Side-chain replacements in a minibinder against a Penicillium Kp4 domain protein

The target was a killer toxin Kp4 domain-containing protein from Penicillium, with the sequence MQLPRLMIRAVALPTAAFALGINCRGSSQCMLVSTSDASEAIQGYIQAAIDTGSGGNFYHEGKQIGCKDSICAFYQSGASGDLNDAITHINNIVNHGCGNCGSDPTQPGNDVSKGELTVNYVSSPTCTNGLCDPA

The starting minibinder had the sequence QKKKYELTFKQLKEIFKNLIKEYEKVKGEKLDVGFDLKDEEKIEEFDAFLLEYLEEREDEDEIDTIEFLEAFKEWLKEEKKKQ

Predicted starting complex, target first:
Amino acid sequence: MQLPRLMIRAVALPTAAFALGINCRGSSQCMLVSTSDASEAIQGYIQAAIDTGSGGNFYHEGKQIGCKDSICAFYQSGASGDLNDAITHINNIVNHGCGNCGSDPTQPGNDVSKGELTVNYVSSPTCTNGLCDPA
Amino acid sequence: QKKKYELTFKQLKEIFKNLIKEYEKVKGEKLDVGFDLKDEEKIEEFDAFLLEYLEEREDEDEIDTIEFLEAFKEWLKEEKKKQ
Repeated sequence: MQLPRLMIRAVALPTAAFALGINCRGSSQCMLVSTSDASEAIQGYIQAAIDTGSGGNFYHEGKQIGCKDSICAFYQSGASGDLNDAITHINNIVNHGCGNCGSDPTQPGNDVSKGELTVNYVSSPTCTNGLCDPA
Repeated sequence: QKKKYELTFKQLKEIFKNLIKEYEKVKGEKLDVGFDLKDEEKIEEFDAFLLEYLEEREDEDEIDTIEFLEAFKEWLKEEKKKQ
């Protein structure tokens, strides 16, 4: 009589709409634009800002941090942080192999739904090929 | 989105090249599609597949490049079987 309960637990594994971890997902525009290597470009913008003393600049959820053309980095899913935090996540996205777009979880457990830094296409970039104003 | 895109052959080759680069970095393996960028007929097939793929997912917020290229690779295999 205990076998059905074990099988129910095993069946629950096929409902593994488990957390989406680090990924290279984004708008279809991420594939279609002439822009390339946007994550690596934004990584460079963030690092340069840290190197010149702006590491403590804080970006609230949804605030664009840096852009290459119309592809920008910003926090999502309840996350926020300064550039000293953001550089960790953009490094992870670049090292994962993402070109233009992708997301990295900000919390342990590899689950972007609990907080993420994302790089994605936006219709209204707030800065031109560089770091965006935190305010 | 009602905006049409018109992609030149050069733009399609650049898109395909960039997507392959990403795939190979993420997967750590070569993408075996059985043709190179000089094969204009195959690049036109890529364009047709890309258009159809995106139209089928018009109401999806996000696309996964890796899943797209896996789908294209499988589509090419199915087209070869029809020969």

All structures and changes in binding described here were computational predictions, not laboratory measurements.

With E22G, K25S, L54D and I63K, the binder of the first trial was predicted to bind far more loosely than the starting design. No reliable pose emerged. Originally, binder E22 and K25 in the first helix had rested against target C98 and G97, and L54 in the second helix against target S28 and L32. Binder I63, in a loop, had contacted target S28 and M31 and shared a backbone hydrogen bond with target G26. Placing charges beside the greasy target M31 and L32 was plausibly costly.

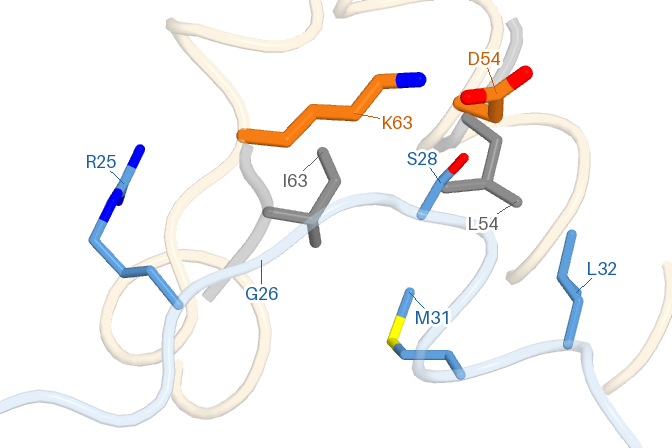
I63K and L54D laid onto the earlier pose near target G26, S28, M31 and L32, with old side chains gray, new ones orange and target residues blue. These views use one predicted model apiece and draw its polar contacts as dashes; a bond that most other predictions lack is treated as absent in the text.

The E22T, L54V, D61Y and I63S variant was expected to be much less able to bind, and it too lacked a credible pose. Binder D61 had only grazed target G26 and S27. Valine and serine added no charge but were smaller than the residues they displaced, suggesting that binder positions 54 and 63 also needed enough bulk to reach the target.

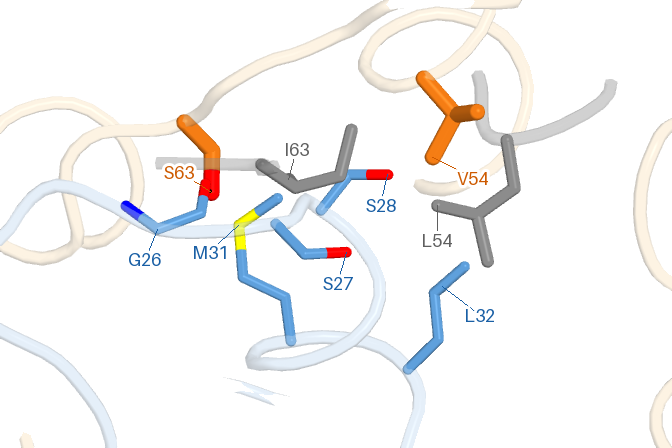
I63S and L54V with target G26, S27, S28, M31 and L32.

Y5F, N18V and I63L loosened the modelled hold on the target. Binder F5 kept tyrosine's contact with target L32 and added Q29, V18 settled against target S34 and S36, and L63 reproduced isoleucine's interactions. Along the first helix, however, binder L19, E22 and K25 lost their packing on target M31, C98 and G97. E22 and K25 engaged target D37 instead, E22 at the price of bringing like charges together. This rearrangement may have outweighed the gains.

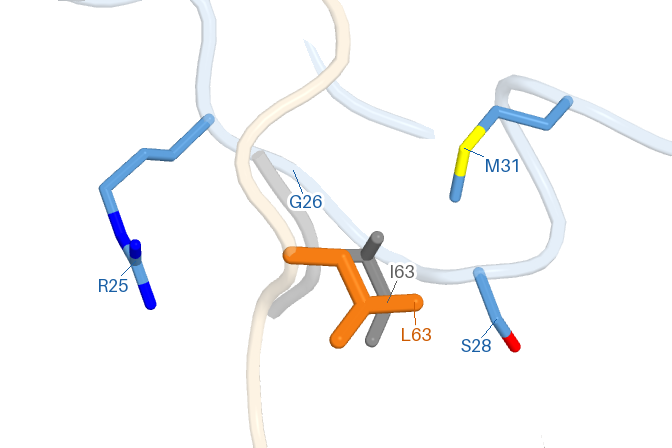
I63L with target R25, G26, S28 and M31.

Where V33I, E62V and W75Y were made, predicted affinity slipped. Binder positions 33 and 75 had no lasting target contact before or after. In the loop, E62 had formed a salt bridge with target R25 and a backbone hydrogen bond to it. Valine still lay against target R25 and G26 but made neither bond, the likeliest source of the decline. Binder L54 also left target S28.

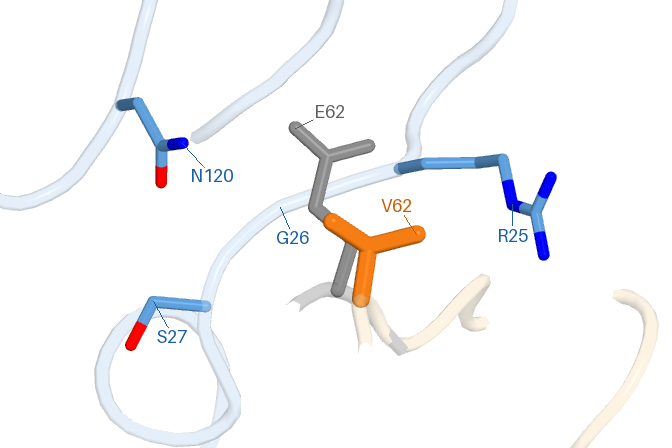
E62V with target R25, G26, S27 and N120.

N18S, V26I, D61T and I63R seemed to hurt predicted binding severely. The complex could not be placed with confidence. Binder N18 and D61 had been peripheral, whereas V26 had packed against target H96 and G97. Arginine at binder position 63 put a positive charge where a hydrocarbon had met target M31, and near target R25, which offered a possible explanation.

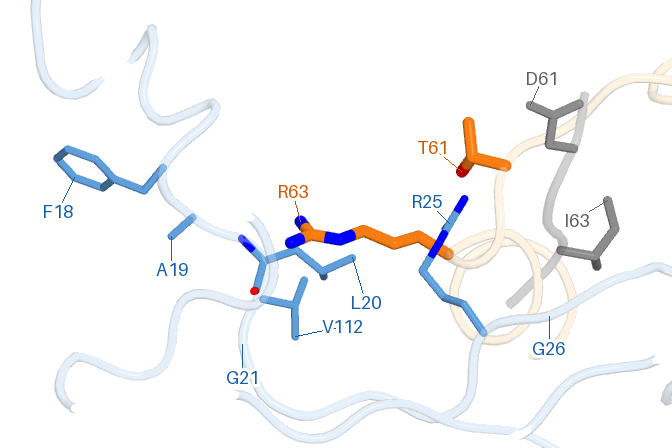
I63R and D61T laid onto the earlier pose, with target residues including L20, R25, G26 and V112.

The V26N, L54M and E62L mutant looked like a step backward in the prediction. Binder N26 traded packing for a hydrogen bond to the target H96 backbone, M54 extended leucine's contacts to target M31, and E22 reached target G99. Yet L62, like valine earlier, retained only packing on target R25 and G26. Hydrophobic contact apparently could not substitute for glutamate's polar interactions there.

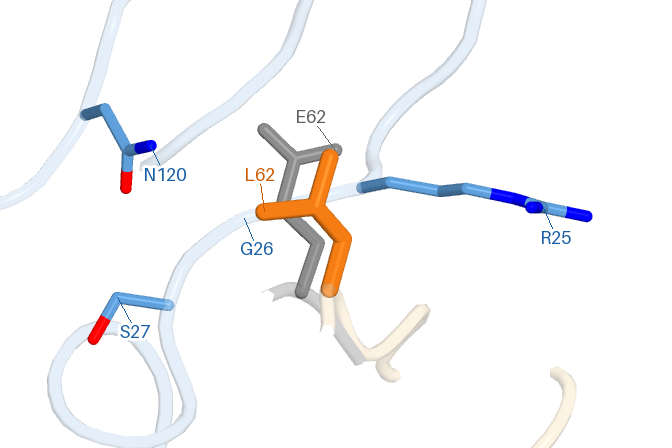
E62L with target R25, G26, S27 and N120.

Carrying E22I, E62Q and E67K, the binder was computed to bind much more loosely. Binder Q62 preserved the hydrogen bond to target R25 but not the salt bridge, while K67 in the third helix lost glutamate's faint contact with that arginine. Binder I22 no longer met target C98, and L19, V26 and L54 shed contacts, although K25 paired with target E40 and T65 bonded to target C24. Making the binder less negative around target R25 probably contributed.

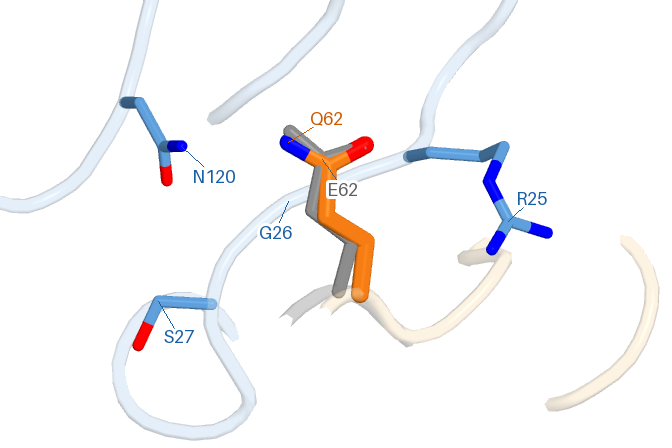
E62Q with target R25, G26, S27 and N120.

The I15V, L54F, D61E and I63L variant was predicted to bind about as well as the starting design, which remained the working design. Binder V15 and L63 kept their predecessors' contacts, E61 stayed marginal, and the larger F54 spanned target S28, M31 and L32. New hydrogen bonds to target C24, T35 and N120 were perhaps offset by lost packing at target H96, G97 and C98.

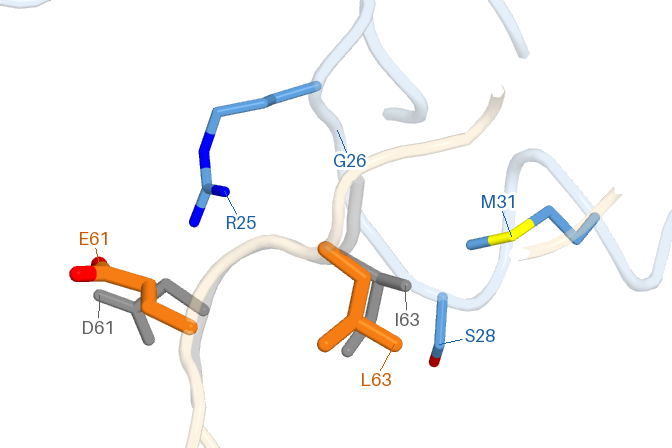
I63L and D61E with target R25, G26, S28 and M31.

L7K, I63P and E67K greatly weakened the computed hold, leaving no trustworthy pose. Binder L7 and E67 had merely brushed target L32 and R25, respectively, and lysine was a poor chemical match for either partner. Proline lacks an amide hydrogen and restricts the backbone, so it may have disrupted the pairing of binder residue 63 with target G26.

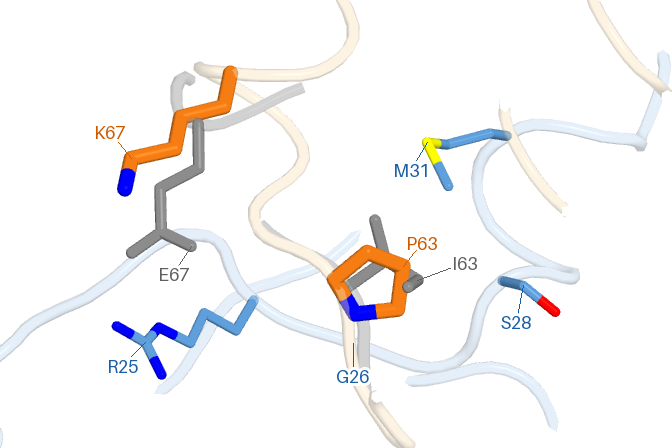
I63P and E67K with target R25, G26, S28 and M31.

With K4V, I15V, L50M and I63L, predicted affinity climbed, and all four replacements entered the working design. Binder M50 in the second helix packed on target L32, which leucine had scarcely reached. V15 kept its contact with the same residue, and V4 made none. Binder L63 retained the bond to target G26 and the contact with S28, but not M31, while V26 and L54 lost target H96 and S28. Since I15V and I63L had also appeared in a neutral variant, fuller coverage by M50 was an attractive but unproven explanation.

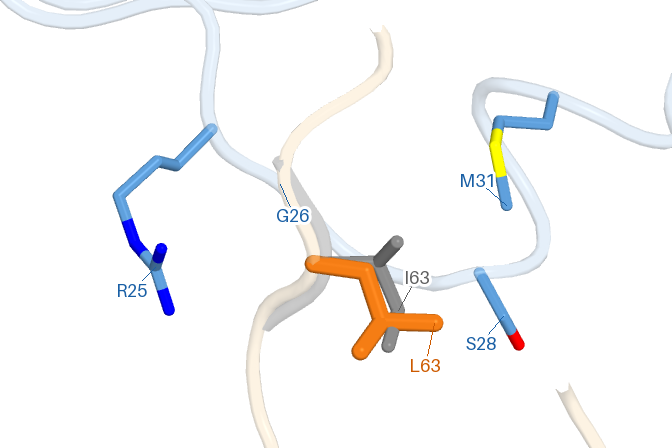
I63L with target R25, G26, S28 and M31.

K17L, I20V and D59E appeared to harm modelled binding relative to this new working design. None of these positions steadily touched the target, before or after. Binder V15 and L63 gained contact with target M31, while E62 exchanged its salt bridge to target R25 for a hydrogen bond to N120. Leaving the arginine unpaired may have mattered, but the contacts did not show how the replacements caused it.

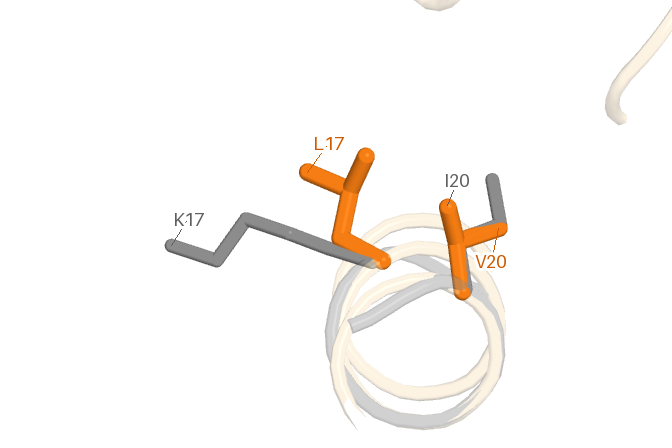
K17L and I20V, with the old binder laid onto the new pose and no target residue near enough to draw.

The V15M, E22D and D64R mutant looked like a large setback in the model. No dependable pose remained. Binder V15 had contacted target L32, E22 target C98, and the loop residue D64 target R25. Reversing the charge at position 64 set arginine against arginine, a likely repulsion, though the longer methionine or shorter aspartate could also have contributed.

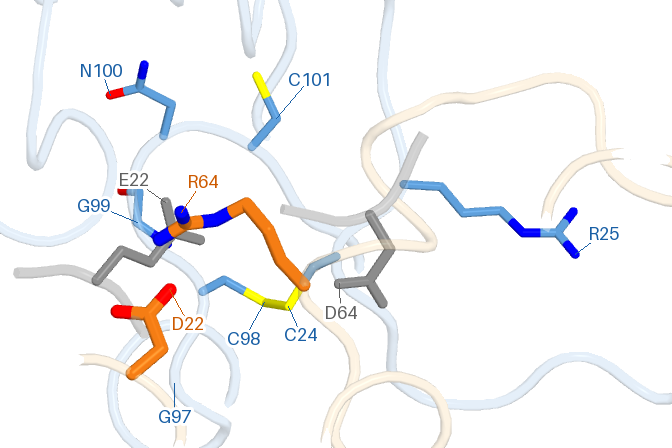
D64R and E22D with target C24, R25, G97, C98 and G99.

With N18L, E22K and L54M, the binder was expected to bind far more loosely. Its pose shifted: binder K22 left target C98 to bond with the backbone of target C30 and M31, L18 met target S34, and M54 moved from target L32 to S28. Binder K25 gained salt bridges to target D37 and E40, but K21 lost its own to D37 and L19 left target M31. The new polar contacts seemingly did not compensate for the displaced first helix.

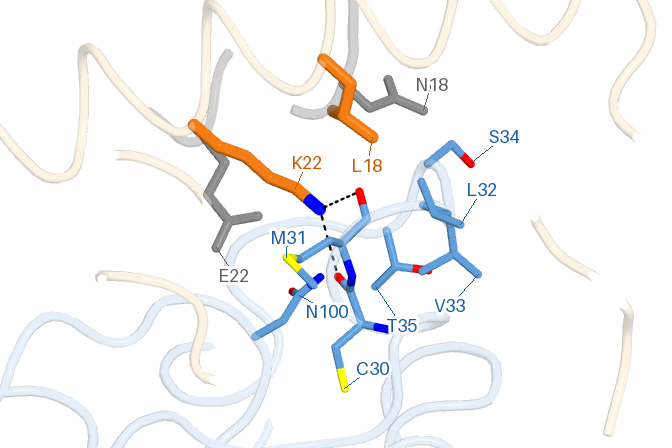
E22K and N18L, with the old binder laid onto the new pose, near target C30, M31, L32 and S34.

The L51Q, L54F and R57H variant was predicted to be better able to bind, and it became the working design. All three replacements lay in the second helix, but only position 54 steadily met the target. Leucine there had touched only target L32, whereas phenylalanine covered S28, M31 and L32, as binder M50 and F68 withdrew from this patch. Binder E67 took over the salt bridge to target R25 from E62. The broad ring plausibly helped, although its earlier appearance in a neutral variant suggested that context mattered.

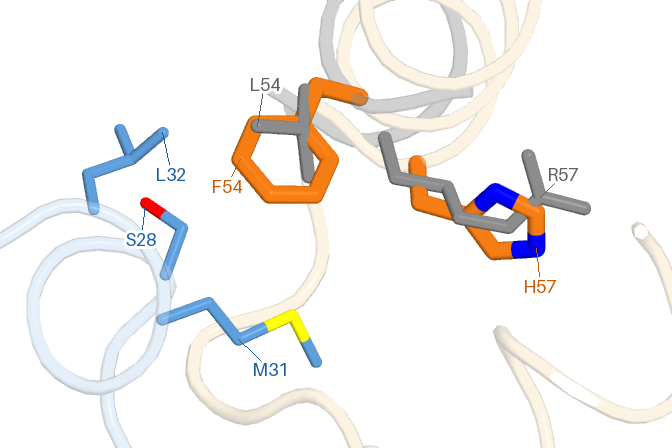
L54F and R57H with target S28, M31 and L32.

I20V, F35L and E58K left the modelled hold neither tighter nor looser, and were not retained. None of these binder positions had a persistent target contact with either side chain, and the interface was unchanged, consistent with some tolerance away from the binding surface.

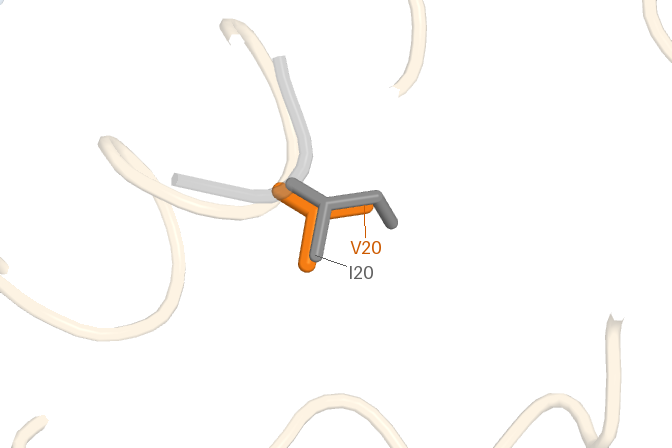
I20V, with no target residue near enough to draw.

Where N18Y, F54H, D64F and T65I were made, predicted affinity fell steeply. The pose became indeterminate. Binder N18 and T65 had been at the fringe of the interface. Histidine put a smaller, more polar ring where F54 had covered target M31 and L32, and F64 removed a negative charge beside target R25. Either could have been responsible.

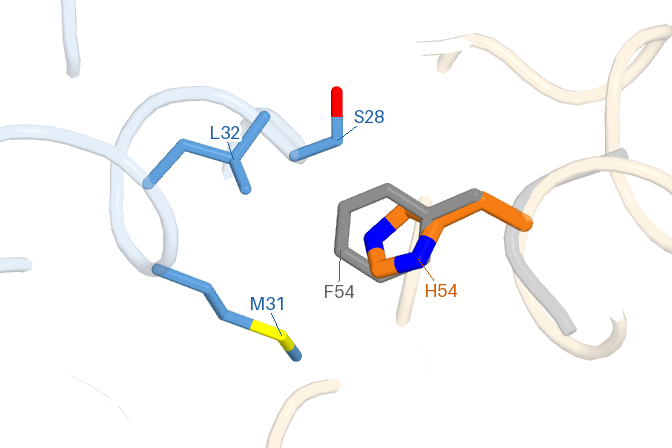
F54H laid onto the earlier pose near target S28, M31 and L32.

The best design overall carried K4V, I15V, L50M, L51Q, L54F, R57H and I63L. It had a confidently modelled interface and was predicted to bind far better than the starting design.

Its sequence was QKKVYELTFKQLKEVFKNLIKEYEKVKGEKLDVGFDLKDEEKIEEFDAFMQEYFEEHEDEDELDTIEFLEAFKEWLKEEKKKQ

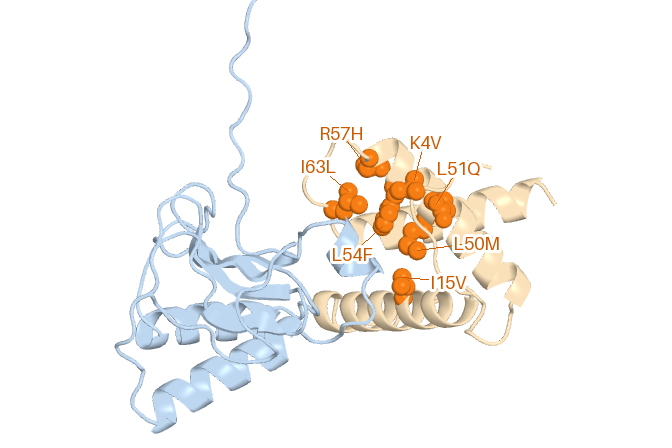
The final complex, with the target pale blue, the binder pale orange and side chains differing from the start as orange spheres.

Because replacements were always made in groups, the preferences at individual positions remained inferences. The predictions favored hydrophobic cover for target M31 and L32, supplied by binder Y5, V15, L19 and a large nonpolar residue at 54, with phenylalanine the most promising. They favored leucine or isoleucine at binder position 63, packed on target S28 and paired through its backbone with target G26. Around target R25 they favored the acidic binder residues E62, D64 and E67, with either glutamate providing the salt bridge and E62 also bonding to target N120. The first helix completed the interface, with binder K21 paired to target D37 and binder K25 and V26 resting on target G97.

The predictions argued against charged, small or polar residues at binder positions 54 and 63, proline at 63, and neutralizing or reversing the charges facing target R25. They also favored leaving binder N18 and E22 alone: every variant altered at either position fared worse, although neither made a steady contact in the final complex.